Side-chain replacements in a minibinder against bacterial 5-formyltetrahydrofolate cyclo-ligase

The target is a bacterial 5-formyltetrahydrofolate cyclo-ligase: MSEKHELRSAARARRKGLAEADPMAAQRAADHAEALPPGQVVALYSAMGSELDAEALAVALEAAGRRLCLPVVLERDAPMIFRAWSPGEPLEMDAAGCPAPLPLAEVLEPDLIITPLLAFDASGGRLGQGGGFYDRTFAARPDVIRIGFAYAGQTVEVMSLEAHDMRLHGVLTEAGYQAF

The starting design is a 70-residue minibinder: NIKERMRLISSLYTAMSKFVSLNKILKKEGSENSKKIIEVLKKRAEKILKNAKELNSPELIDFVKEFIES

Backbone model:
Amino acid sequence: MSEKHELRSAARARRKGLAEADPMAAQRAADHAEALPPGQVVALYSAMGSELDAEALAVALEAAGRRLCLPVVLERDAPMIFRAWSPGEPLEMDAAGCPAPLPLAEVLEPDLIITPLLAFDASGGRLGQGGGFYDRTFAARPDVIRIGFAYAGQTVEVMSLEAHDMRLHGVLTEAGYQAF
Amino acid sequence: NIKERMRLISSLYTAMSKFVSLNKILKKEGSENSKKIIEVLKKRAEKILKNAKELNSPELIDFVKEFIES
Repeated sequence: MSEKHELRSAARARRKGLAEADPMAAQRAADHAEALPPGQVVALYSAMGSELDAEALAVALEAAGRRLCLPVVLERDAPMIFRAWSPGEPLEMDAAGCPAPLPLAEVLEPDLIITPLLAFDASGGRLGQGGGFYDRTFAARPDVIRIGFAYAGQTVEVMSLEAHDMRLHGVLTEAGYQAF
Repeated sequence: NIKERMRLISSLYTAMSKFVSLNKILKKEGSENSKKIIEVLKKRAEKILKNAKELNSPELIDFVKEFIES
């Protein structure tokens, strides 16, 4: 328990430093949007803290004809649902206190989910914030393509995964797209 | 009601701030793809303008109009 909490704390500090060092990383990552796997309905996220900002990626994906959605937490212990959203549309706080599309927005089923993370490794291991929202969502939607969106410097050499953790299919960073 | 209106206005300000920042980057790049994305941003800003009018937020209206005209 304390070891994984310390790993997240260290990874969070590292991501904060990367975010401060490179304010253009999000735009450079978005320049690689064409390298992402095919997906007609793409889920993004509303970045919080030092998470790599997904706005430029969202604009690029929509301009390329992909339909967008954002996650909505309805219950803390359940998989997230996804509601249609486009850059510029208003948001409100969901049950977890995260910005989410308004309740009247259409519920969509993404075929590609862009997820934030604290760290990733070369095998597609992902360290999340610890709330389990993406893990439960991936378990409920095992056929969805899982893509991390991160600073390149968030990589680690080896990450120990628990039995219920779902690996990423790839990661998009300011350095480009890497499939696992 | 009043709290919800203020939250919506704040959310739209955040969206406009992101559009302004991205527009600066895209104008500096100057490519044909960047120009297409700028037009998408302006089209989305028109929807924000409609929302700002419905929320009766004169300051947000002015902000969005300046962006569209830039």

The site combines two helical stretches of the target, around Q27 and V59, with its S86 to L91 loop. Several acidic side chains border the nonpolar surfaces here. The binder's first helix runs from the loop across to the target helices, while its second sets I37 and L41 against target V59 and pairs R44 with target E62. Every structure and binding outcome here is computed, and nothing has been measured. Each candidate is built on the best design so far and compared with it.

1. K3E and S11Q, both in the binder's first helix, give a better predicted binder. Position 3 has no lasting target contact either way, and glutamine keeps the hydrogen bond that serine makes to the backbone of target L91. Elsewhere, binder I37 and V40 pick up target A60 and E62, while binder L8, L12 and A15 lose some loop packing. The longer side chain may let the binder settle differently, though the replacements are not tested separately. Both are carried forward.

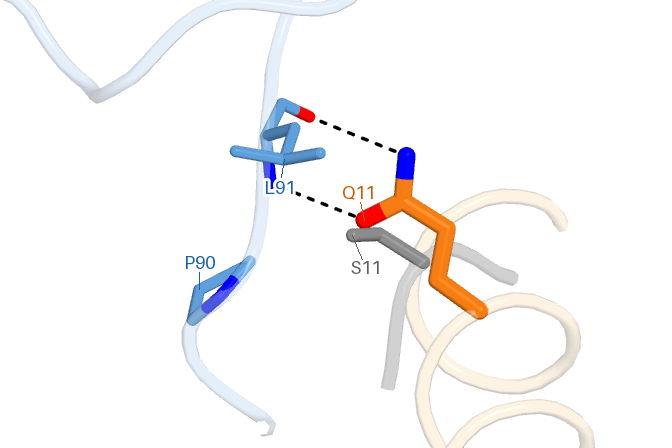
S11Q beside target P90 and L91, with the old side chain gray, the new one orange and target residues blue. These views use one predicted model apiece and draw its polar contacts as dashes; the text counts only contacts that most of the models share.

2. With R7K and A15G in the first helix, predicted binding is much weaker, and the binder has no reliable placement. Beforehand, R7 has no steady partner and A15 only grazes target G88. Glycine removes that methyl group and tends to destabilize helices, which makes it a plausible cause.

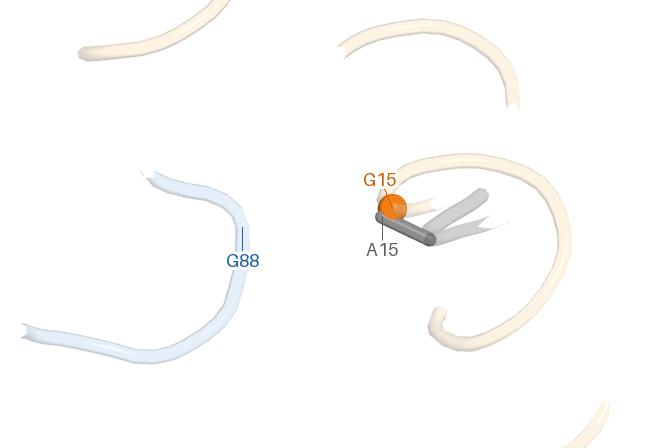
A15G next to target G88.

3. L12Q in the first helix and V40W in the second bring a large predicted loss. L12 only brushes target G88, but V40 nestles against target V59, E62 and A63. Tryptophan may be too bulky for that space, although the candidate's docking is too uncertain to show new contacts.

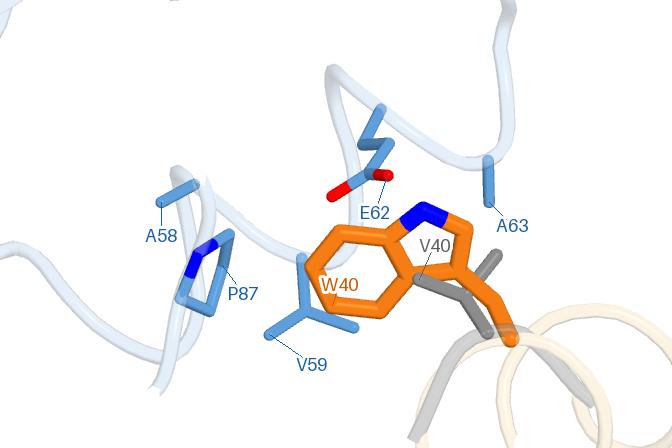
V40W overlaid on the earlier design's pose, with target A58, V59, E62, A63 and P87.

4. I37Y and K43R, both in the second helix, make the modelled interaction much stronger. Isoleucine contacts target V59 and A60, and tyrosine extends that coverage to A63. Arginine just reaches target E62, where lysine has no steady contact, and binder L8 gains packing against target P90. A broad ring lying over small nonpolar side chains is an attractive explanation, but the arginine may contribute too. Both replacements are kept.

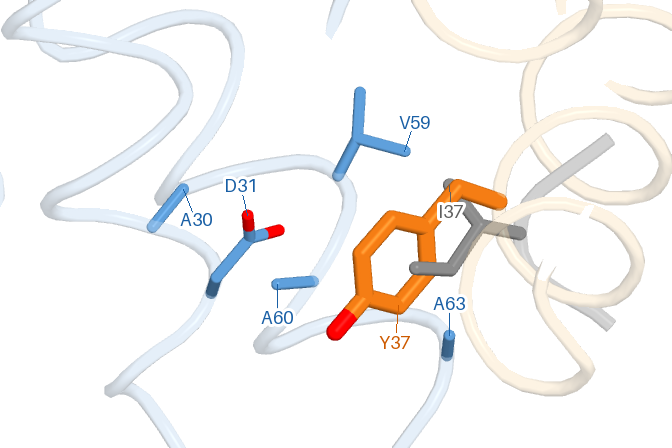
I37Y among target A30, D31, V59, A60 and A63.

5. The candidate with K18I in the first helix and N33S in the second underperforms badly in silico. K18 lies against target E55 and N33 skims target E34, but no dependable complex emerges once they are replaced. Isoleucine takes away a positive charge beside an acidic residue, and serine shortens a polar side chain, so either could matter.

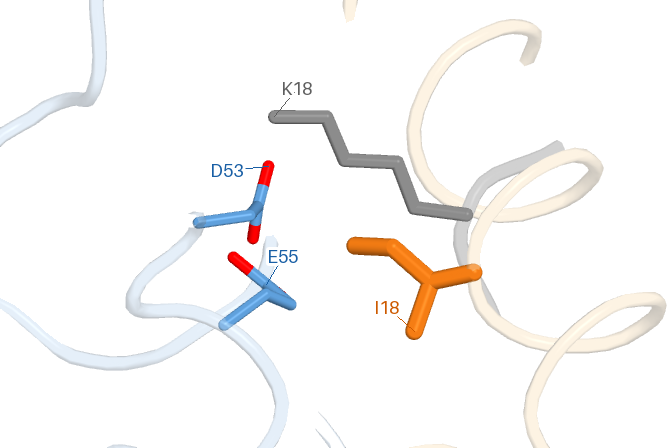
K18I superimposed on the earlier design's pose, near target D53 and E55.

6. L41M and N51H yield a far poorer predicted binder, with no trustworthy bound arrangement. These second-helix residues make only glancing contact beforehand, with target V59 and P90 respectively. Such light contacts do not explain a loss of this size.

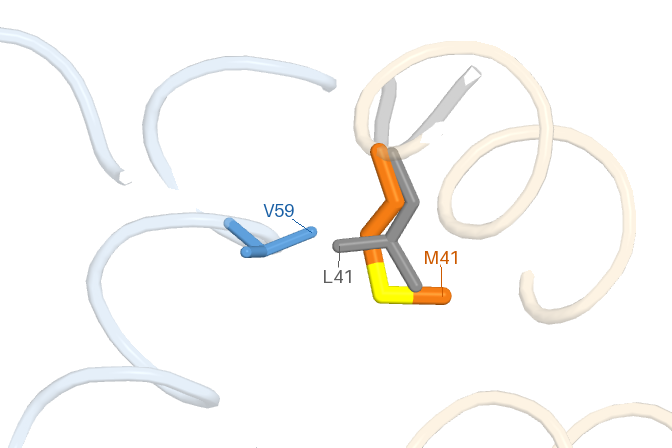
L41M beside target V59.

7. Predicted binding is far weaker with L22H and V40M, and the binder's position becomes uncertain. L22, in the first helix, rests on target A56 and V59, while V40 meets target V59 from the second. Histidine brings polarity to a nonpolar patch, and methionine is longer than valine, so the pair may disturb the same patch from both sides.

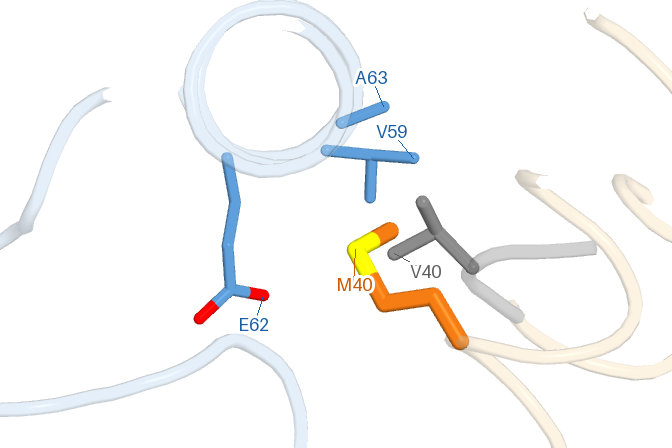
V40M with target V59, E62 and A63.

8. Y13M in the first helix, combined with the reversal Y37I, produces a large predicted loss. Position 13 stays clear of the target. Isoleucine touches the same target residues as tyrosine, V59, A60 and A63, while binder L8 loses its packing with target P90. Since binder R43 is still present, the result supports a role for the tyrosine ring at 37, though Y13M could also affect the binder's own fold.

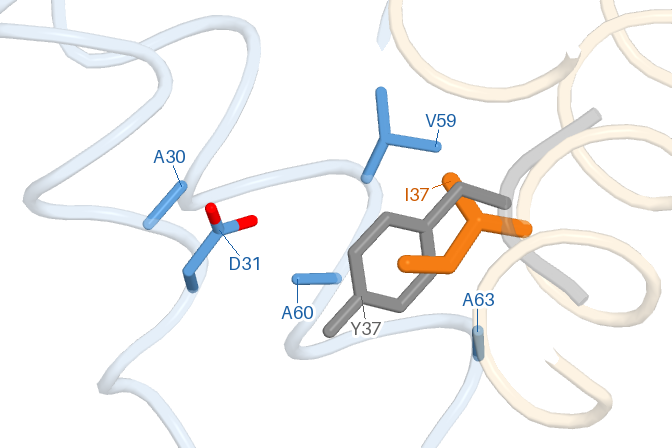
Y37I among target A30, D31, V59, A60 and A63.

9. I25L and V40F make the modelled interaction much weaker, leaving no credible docking. I25, in the first helix, sits against target M24 and Q27, and leucine changes its shape while keeping its size. Phenylalanine is the more drastic change and may crowd the target helix around V59, E62 and A63, where valine fits.

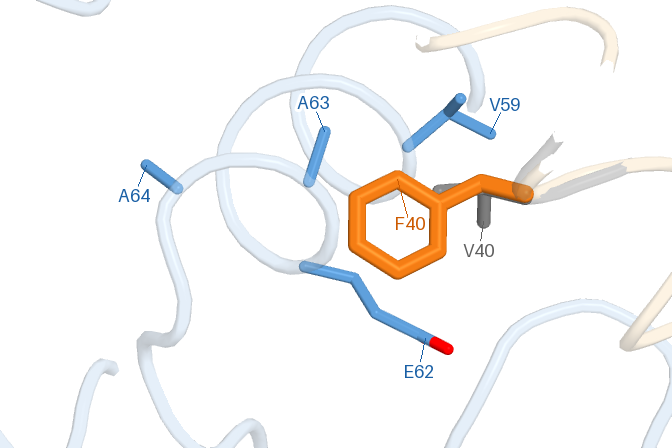
V40F placed on the earlier design's pose, with target V59, E62, A63 and A64.

10. Q11K with V40R is a much poorer predicted binder. Extra positive charge might seem suited to an acidic site, but the complex is too uncertain to show any new salt bridge. Lysine may not reproduce glutamine's hydrogen bond to the backbone of target L91, and arginine may not fit valine's place beside target E62.

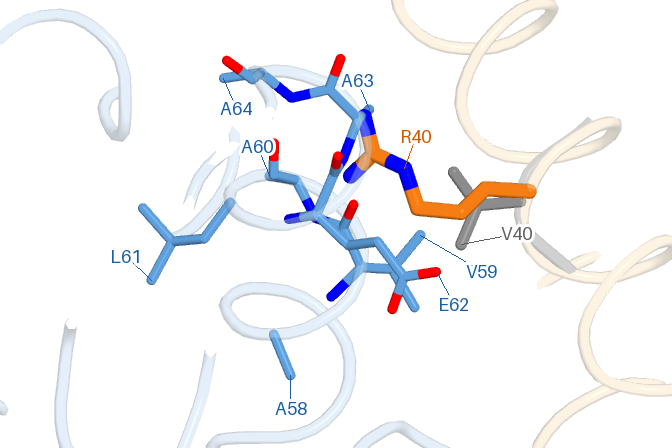
V40R overlaid on the earlier design's pose, along target A58 through A64.

11. Pairing F19N with V40R also gives a large predicted loss and no settled binding mode. F19, in the first helix, lies against target P87, and asparagine would give up that favorable meeting of aromatic and proline rings. V40R is shared with the previous candidate, which makes it a suspect, but each time it comes with another interface change.

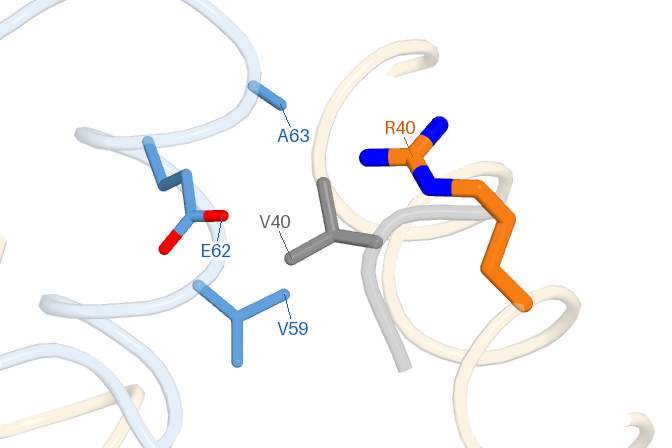
V40R set on the earlier design's pose, near target V59, E62 and A63.

12. After N33Y and Y37W, predicted binding is much weaker and the new contacts cannot be assigned. N33 lightly touches target E34 beforehand, and Y37 covers target V59, A60 and A63. Enlarging both side chains, a helical turn apart, may overfill this part of the interface.

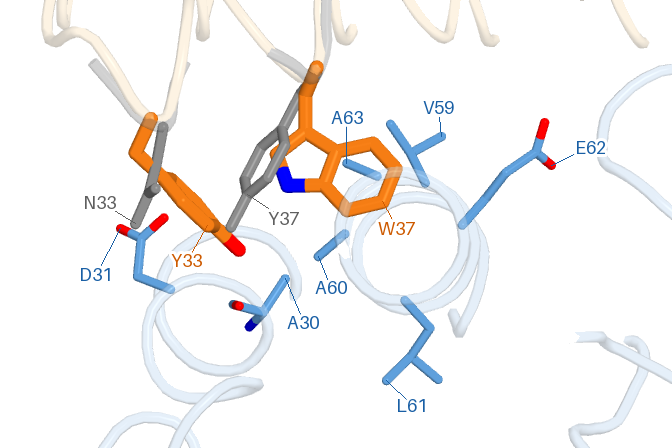
Y37W and N33Y on the earlier design's pose, with target A30, D31 and V59 through A63.

13. K18H and L22K together underperform by a wide margin in silico, with no reliable fit to the target. Histidine is mostly neutral, so it would largely remove the charge next to target E55. Lysine puts a charge where leucine covers target A56 and V59. As with L22H, polarity may be unwelcome on that surface.

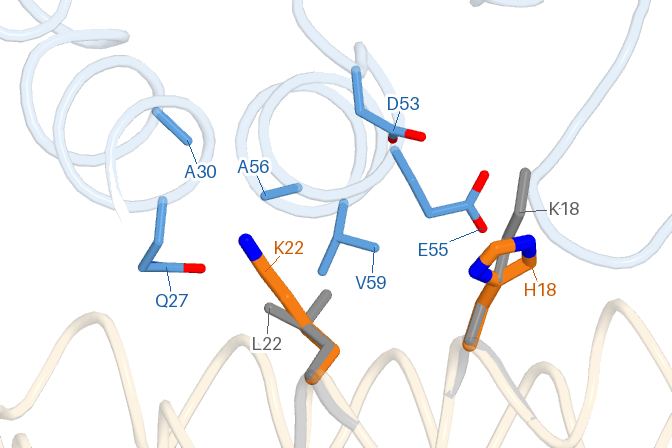
L22K and K18H on the earlier design's pose, with target Q27, A30, D53, E55, A56 and V59.

14. The modelled interaction gets far weaker with L22F and Y37F, and the docking is again unresolved. Phenylalanine keeps position 22 nonpolar, so any harm there would more likely come from its shape against target A56 and V59. At 37, only the hydroxyl is removed. No hydrogen bond to the target is seen for that group, but this pair cannot show that it is dispensable.

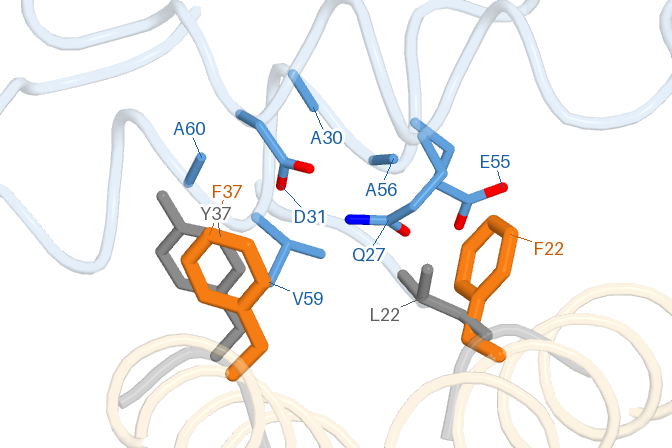
Y37F and L22F among target Q27, A30, D31, E55, A56, V59 and A60.

15. Q11N and R44L lead to a large predicted loss, without a well-defined complex. R44, in the second helix, forms salt bridges with target E62 and E89 and both touches and hydrogen-bonds to target S86. Leucine can supply none of those polar interactions. Asparagine keeps the amide at 11, but may position it poorly for the backbone of target L91.

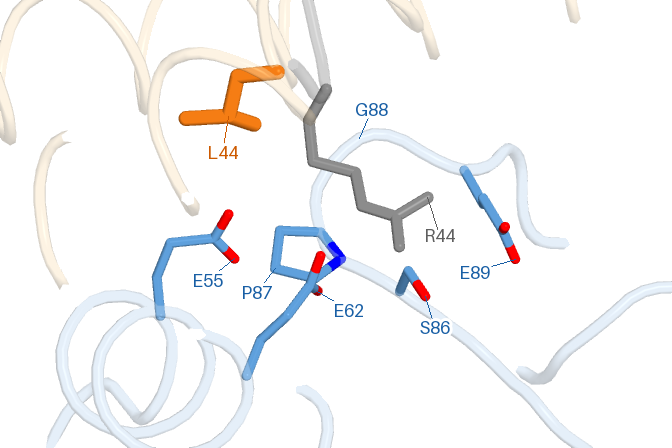
R44L superimposed on the earlier design's pose, with target E55, E62 and S86 through E89.

16. With L12Y and E29N in the first helix, the candidate outperforms the best design so far in silico. Leucine only grazes target G88, whereas tyrosine rests against target P90. Asparagine removes a negative charge close to target D31 and keeps a light contact there. Binder Q11 and A15 also gain packing with target P90 and G88. Better loop coverage and less repulsion may both help, and both replacements are carried forward.

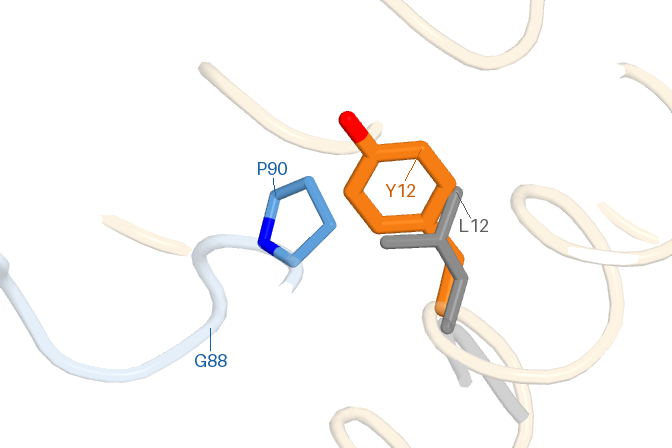
L12Y beside target G88 and P90.

17. E4R and R7F, early in the first helix, leave predicted binding essentially unchanged. Position 4 goes from no steady contact to a salt bridge with target E92. F7 also meets target E92, but gives up the hydrogen bond that R7 by now makes to the backbone of target L91. Binder Q11, R44 and I48 add loop packing, while binder N33 loses a hydrogen bond to target E34. The changes may simply cancel, and neither replacement is kept.

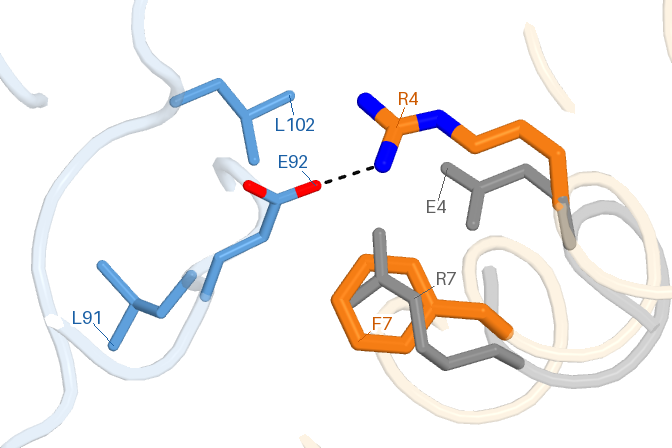
R7F and E4R near target L91, E92 and L102.

18. A15H in the first helix and K36V in the second make a far poorer predicted binder. Histidine retains alanine's contact with target G88 and adds a hydrogen bond to the backbone of target E89, while position 36 brushes target A63 either way. The contacts do not explain the loss. Strain near the loop, the missing lysine charge and valine's lower helix propensity are all possibilities.

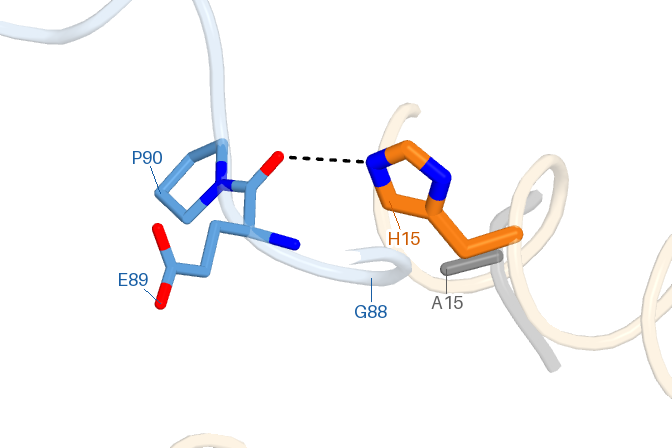
A15H with target G88, E89 and P90.

The best design overall is candidate 16, which carries K3E, S11Q, L12Y, E29N, I37Y and K43R. It is a far better predicted binder than the starting design, and its interface is modelled with confidence.

Its sequence is: NIEERMRLISQYYTAMSKFVSLNKILKKNGSENSKKYIEVLKRRAEKILKNAKELNSPELIDFVKEFIES

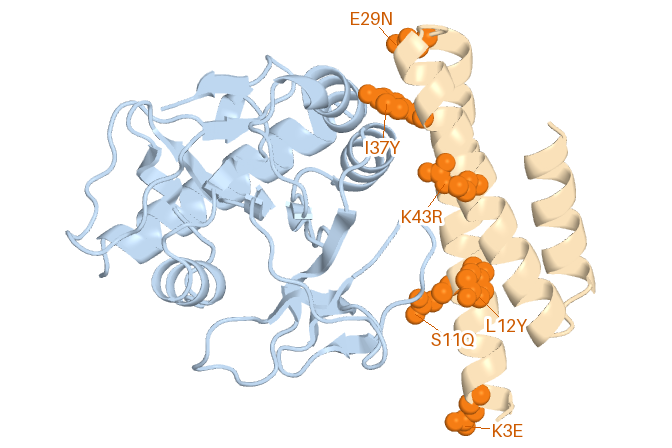
The whole final complex, with the target pale blue, the binder pale orange and side chains that differ from the start as orange spheres.

The predictions favor a closely fitted nonpolar surface around target V59, supplied by binder L22, Y37, V40 and L41, with I25 covering target M24 and Q27 nearby. That means leucine at 22, tyrosine at 37 and compact valine at 40. Along the target loop, they favor aromatic residues at binder 12 and 19 against target P90 and P87, supported by binder L8, and alanine at 15 opposite target G88. Binder R7 and Q11 provide hydrogen bonds to the backbone of target L91.

At the acidic rim, the favored design uses arginines at binder 43 and 44 to pair with target E62, with R44 also reaching target E89 and S86. Neutral amides at binder 29 and 33 face target D31 and E34.

The changes to avoid are a larger side chain at binder 40, a polar or bulkier one at 22, glycine or histidine at 15, an acid facing target D31, and the loss of binder K18, Y37 or R44. Because every candidate changes a pair of residues, these single-position preferences remain inferences. Overall, the predictions favor matching the shape and charge of this site, and an extra hydrogen bond or salt bridge does not guarantee a predicted gain.